# Swaps at an antibody interface with a cyanobacterial sensor histidine kinase

The target is a two-component sensor histidine kinase from Cyanophyceae, or possibly one domain of it.

Target sequence: MSRFLYETSISYKGYLIIPFLLARMGGQMIYSYALLAEEGYKNDLHKAINPSEICSNNLKEMIKIAQQHINEQEKSSDLEKNDYFEERYTYQNNLIIIHQEYQKCFYDHYPPNELRNIAAPTLFLDANDCMNWIQQKLSRHQVKWA

Starting antibody Fv: VH: DVQLQESGPSLVKPSQTLSLTCSVTGDSVDSNAYSWIRKFPGNRLEYMGYVYLAESTYYNPSLKSRISITRDTSKNQYYLDLNSVTTEDTATYYCANYFPEYWGQGTLVTVSA VL: DIVLTQSPATLSVTPGNSVSLSCRASQSVGNFLHWYQQKSHESPRLLIKAASTLASGIPSRFSGSGSGTDFTLSINSVETEDFGMYFCQQSKRLPLTFGGGTKLEIK

The site includes a target strand running from F20 to M25 and loops around S2 to F4, I49 to N57, and N113. Numbering is sequential along each chain; antibody residues are marked heavy or light, and unmarked residues belong to the target. All structures and binding outcomes here are computed predictions, with no experimental measurement behind them.

## Heavy Y98->A

Heavy Y98, in CDR-H3, rests against L22 and A23 on the target strand. The swap to alanine is predicted to destabilize the complex, so the starting design remains the incumbent, the best so far. Alanine only grazes A23, and new contacts elsewhere with M25 and I30 apparently cannot make up for the missing ring.

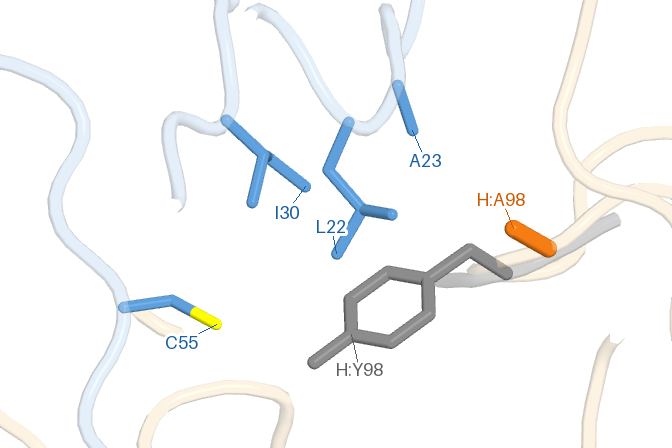
Heavy Y98->A beside target L22 and A23, with the old side chain gray, the new one orange and target residues blue. Dashes in these pictures mark polar contacts in a single prediction; only those that persist from model to model count as bonds in the text.

## Heavy Y98->H

This candidate replaces the same tyrosine over L22 and A23 with a smaller, more polar ring. The modelled interaction gets much weaker. No reliable pose emerges, so contacts cannot explain the result, although histidine may suit this nonpolar patch poorly.

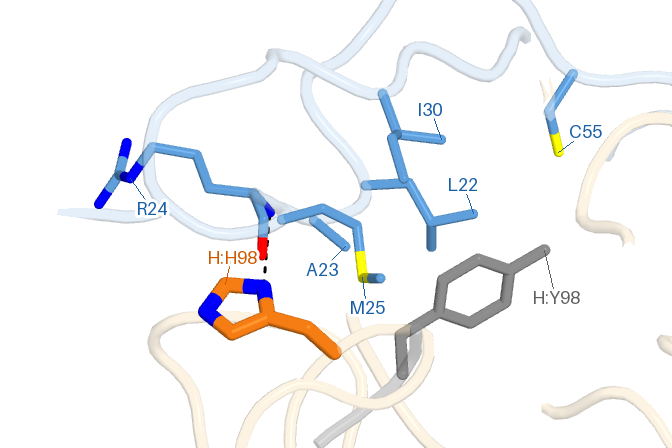
Heavy Y98->H with target L22, A23, I30 and C55.

## Light K49->H

Light K49 is a framework residue lying against M25. Histidine here is predicted to boost binding, and the candidate becomes the incumbent. The new residue touches the same methionine, leaving the cause unclear; a mostly neutral ring may be a better neighbour for it than a charged lysine.

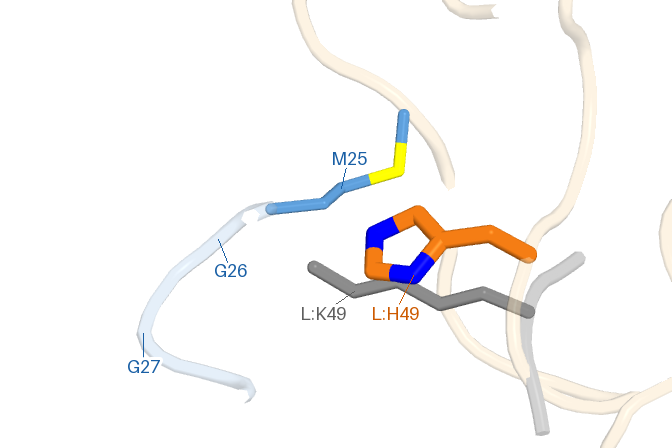
Light K49->H with target M25, G26 and G27.

## Heavy N32->Y, A33->I, Y52->F and S56->V

Heavy N32 skims L22 to R24, heavy A33 contacts L22, and heavy S56 just reaches I49. Heavy Y52 sits against S2, F20 and L22 and hydrogen-bonds to the L21 backbone. Together the swaps are predicted to diminish binding sharply.

Heavy I33 keeps L22 and heavy V56 meets F4 and I49, but heavy Y32 finds no stable partner. Heavy F52, lacking the hydroxyl, loses the L21 bond and also the L22 contact. A looser hold on the strand is a plausible cause, though no swap is isolated.

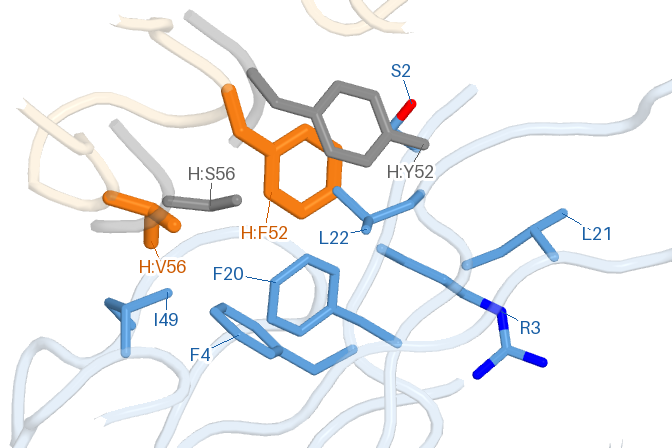
Heavy Y52->F and S56->V with target F4, F20, L21, L22 and I49.

## Heavy S56->Y

The small heavy S56, in CDR-H2, makes only marginal contact with I49. With tyrosine the modelled interaction gets stronger, and the swap is carried forward. The new side chain lies against F4, I49 and E114 and hydrogen-bonds to the L115 backbone, while heavy A54 gains packing and a backbone bond with N113. Tyrosine seems to bridge target loops that serine is too short to span.

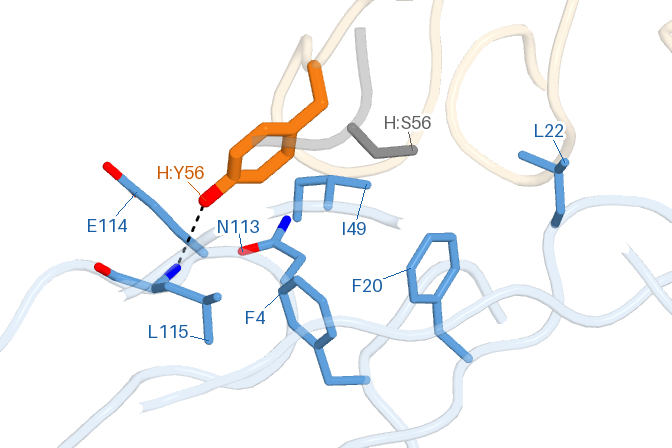
Heavy S56->Y with target F4, I49, E114 and L115.

## Heavy D30->E, Y56->Q and Y98->H; light R93->H

Heavy D30 hydrogen-bonds to S2, heavy Y56 spans F4, I49, E114 and L115, heavy Y98 covers L22 and A23, and light R93 touches I54. The combination is predicted to destabilize the complex.

Heavy E30 and light H93 preserve their contacts. Heavy Q56 meets F20 and I49 but lacks the L115 bond, and heavy H98 only brushes A23. Removing the two tyrosines is the likeliest cost.

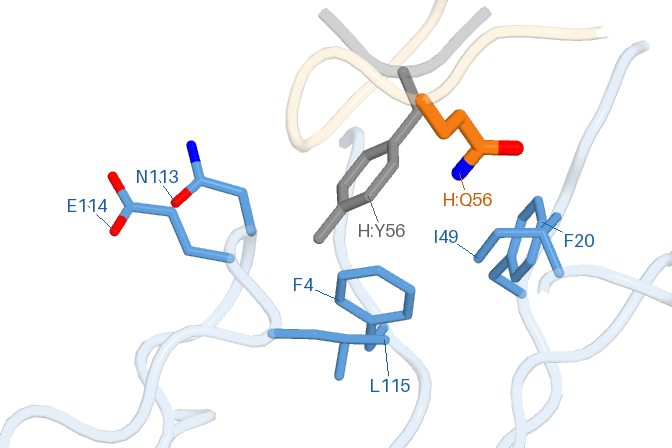
Heavy Y56->Q with target F4, F20, I49 and L115.

## Heavy L53->I

Heavy L53 lies against S2, R3, F4 and F20. Its isomer leaves predicted binding about the same, and the incumbent stays. Isoleucine keeps those partners and adds N113, and CDR-H1 gains hydrogen bonds to S2 and R24. However, heavy A54 lets go of N113 and heavy Y56 of F4, so gains and losses may cancel.

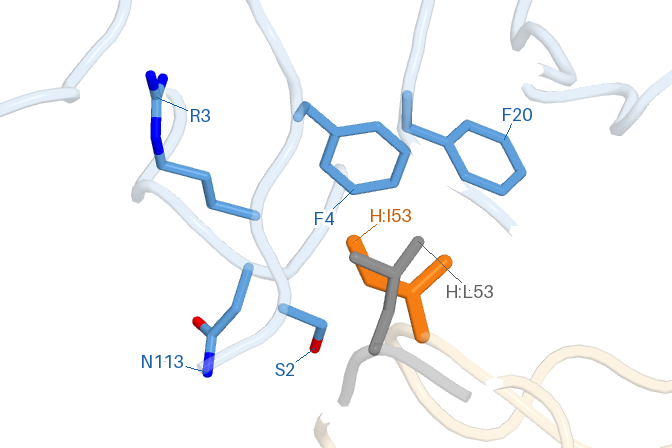
Heavy L53->I with target S2, R3, F4, F20 and N113.

## Heavy D30->E and Y98->R; light S91->D and L94->M

In the incumbent, heavy D30 bonds to S2 and heavy Y98 covers L22 and A23. Light S91 grazes C55, and light L94 rests on E53 and pairs with its backbone. The modelled interaction becomes far weaker, with no dependable pose from which to read contacts. Placing charges near the nonpolar surface around L22 and C55 is one possible reason.

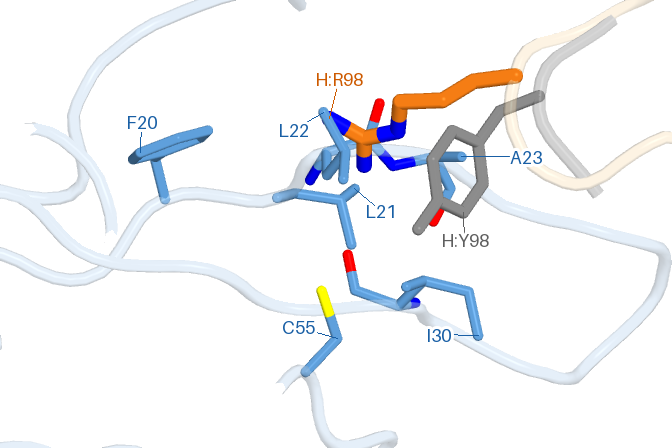
Heavy Y98->R, laid onto the earlier design's pose, with target L22, A23, I30 and C55.

## Heavy Y52->E and A54->S; light H49->K and R93->K

Heavy Y52 contacts F20 and L22, heavy A54 meets N113 and E114, light H49 touches M25, and light R93 touches I54. These swaps are predicted to destabilize the complex greatly.

Heavy E52 keeps only L22, and light K49 merely skims M25 and G26. Heavy S54 and light K93 hydrogen-bond to the backbones of N113 and S52, respectively, but lose their packing. Polar contacts appear to be a poor exchange for the lost nonpolar ones.

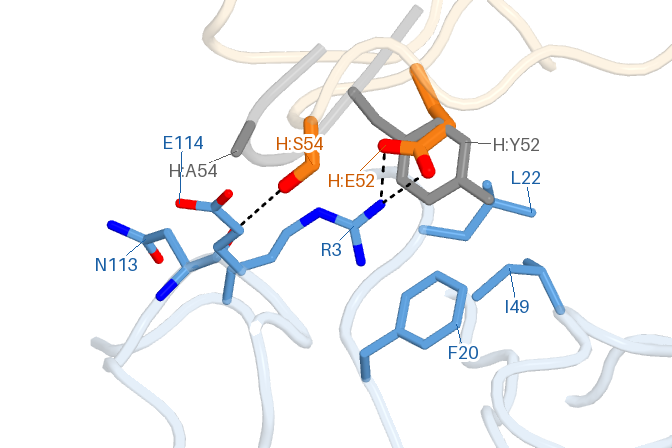
Heavy Y52->E and A54->S with target F20, L22, N113 and E114.

## Heavy L53->S, Y98->F and F99->V; light K92->R

Heavy L53 touches S2 to F4 and F20, heavy Y98 covers L22 and A23, and heavy F99 meets M25 and I30. Light K92 contacts I54, pairs with the C55 backbone and forms a salt bridge with E61. This candidate is predicted to stabilize the complex, and all four swaps enter the incumbent.

Heavy F98 now also reaches I30 and C55, while light R92 keeps the lysine's contacts and adds a hydrogen bond to the C55 backbone. Heavy V99 retains M25, but heavy S53 and A54 disengage. Further hydrogen bonds form with S2, R24 and G26. A snugger nonpolar ring and arginine's extra hydrogen-bond donors may both help, but their shares cannot be separated.

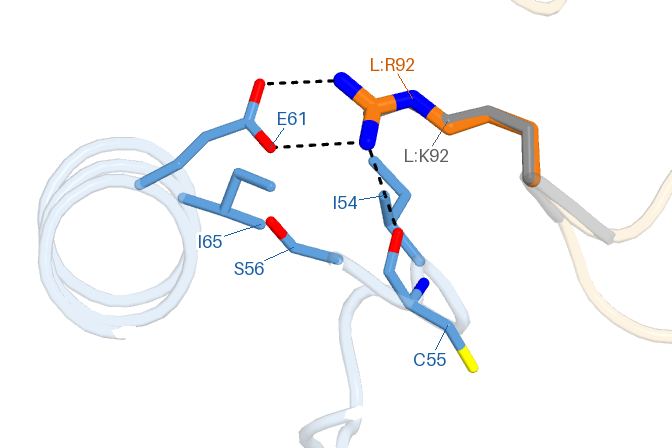
Light K92->R with target I54, C55 and E61.

## Heavy Y52->M; light S91->Y, R92->L and L94->H

Heavy Y52 contacts S2, F20 and L22 and bonds to L21. Light S91 grazes C55, light R92 engages I54, C55 and E61, and light L94 pairs with E53. The set is predicted to diminish binding severely.

Light Y91 gains Q28 and I30, and light H94 keeps E53. However, heavy M52 holds only F20, and light L92 loses the salt bridge and the extra C55 bond. These losses probably outweigh the gains.

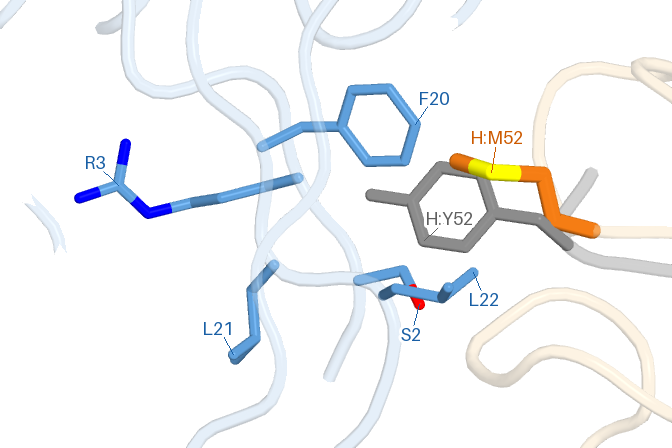
Heavy Y52->M with target S2, F20, L21 and L22.

## Heavy D30->Y and Y56->W; light R92->Y and L94->H

The outgoing residues all make polar links: heavy D30 to S2, heavy Y56 to L115, light R92 to C55 and E61, and light L94 to E53. A much weaker modelled interaction results.

Heavy W56 lies against F4, F20 and I49 without the L115 bond, heavy Y30 only brushes S2 and N113, and light Y92 forms no salt bridge. Light H94 adds a bond to E53, but heavy A33 separates from L22. Aromatic bulk seemingly cannot replace well-placed polar groups.

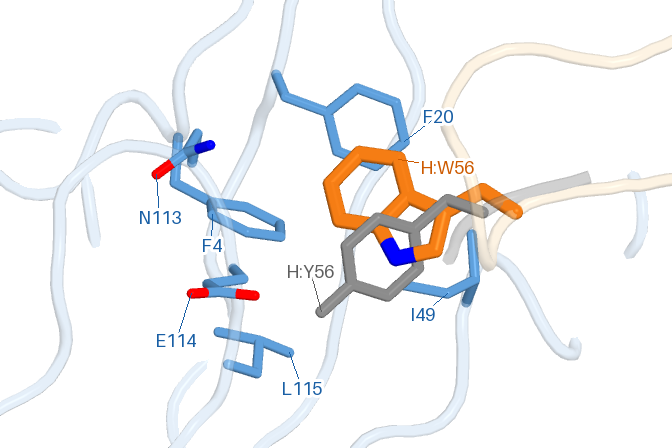
Heavy Y56->W with target F4, F20, I49 and L115.

## Heavy D30->S, E55->Q, Y56->F and F98->V

Heavy D30 bonds to S2, heavy E55 has no stable partner, heavy Y56 spans F4, I49, E114 and L115, and heavy F98 covers L22, A23, I30 and C55. The candidate is predicted to destabilize the complex markedly.

Heavy S30 and Q55 only graze S2 and E114, respectively. Heavy F56 loses E114 and the L115 bond, heavy V98 reaches just L22, and CDR-H1 loses its bonds to the strand. The missing hydroxyl and the smaller CDR-H3 side chain may both contribute.

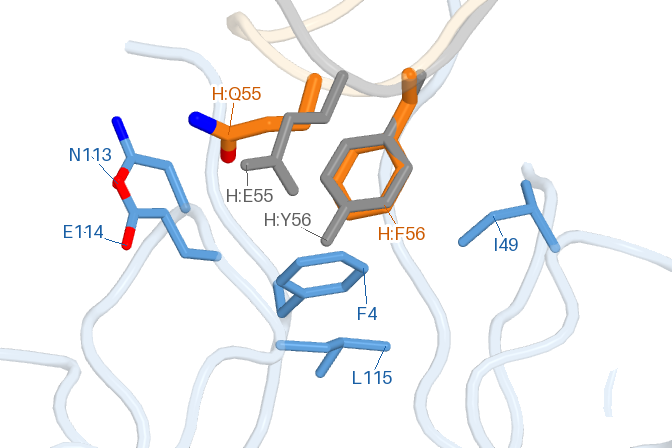
Heavy Y56->F and E55->Q with target F4, I49, E114 and L115.

## Heavy A54->M

Heavy A54 makes no lasting target contact in the incumbent. With methionine the modelled interaction is essentially unchanged, and the swap is not kept. The longer side chain reaches F4 and N113, perhaps offset by heavy D30 losing bonds to S2 and heavy Y56 losing E114.

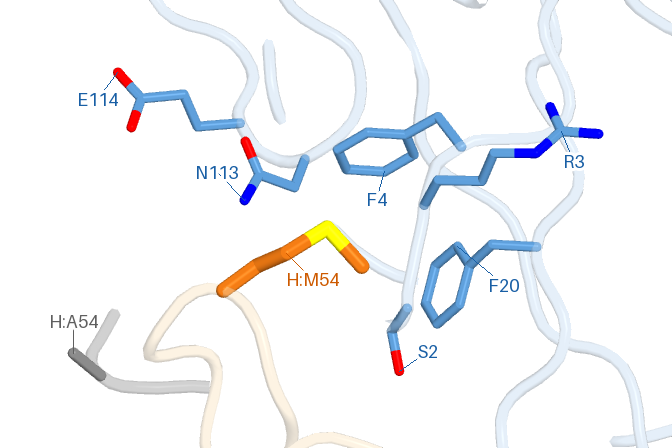
Heavy A54->M, with the old binder laid onto the new pose, beside target S2, F4, N113 and E114.

## The resulting design and what the predictions favor

The best design carries heavy L53->S, S56->Y, Y98->F and F99->V with light K49->H and K92->R. It is predicted to bind far better than the start, and its interface is modelled with confidence.

Final Fv: VH: DVQLQESGPSLVKPSQTLSLTCSVTGDSVDSNAYSWIRKFPGNRLEYMGYVYSAEYTYYNPSLKSRISITRDTSKNQYYLDLNSVTTEDTATYYCANFVPEYWGQGTLVTVSA VL: DIVLTQSPATLSVTPGNSVSLSCRASQSVGNFLHWYQQKSHESPRLLIHAASTLASGIPSRFSGSGSGTDFTLSINSVETEDFGMYFCQQSRRLPLTFGGGTKLEIK

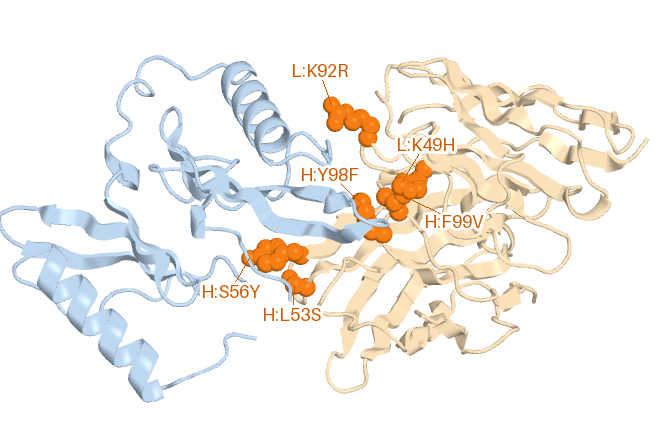
The whole final complex, with the target pale blue, the binder pale orange and side chains that differ from the start as orange spheres.

The predictions favor a binder that covers the target's nonpolar strand and hydrogen-bonds to exposed backbone. Single swaps support tyrosine at heavy 56, bridging F4, I49 and L115, and histidine over lysine at light 49, beside M25. They also support a large, mostly nonpolar ring at heavy 98, over L22 and A23, where the best design has phenylalanine.

Combined swaps point less directly to tyrosine at heavy 52 for F20 to L22, aspartate at heavy 30 for S2, and a positive side chain at light 92 for E61. Backbone pairing of heavy A33 with L22, light R92 with C55 and light L94 with E53 also supports the modelled interface, while heavy 53 and 54 appear tolerant of change.

The predictions disfavor small, polar or charged residues at heavy 98, along with combinations that remove the tyrosines at heavy 52 or 56 or the charge at light 92.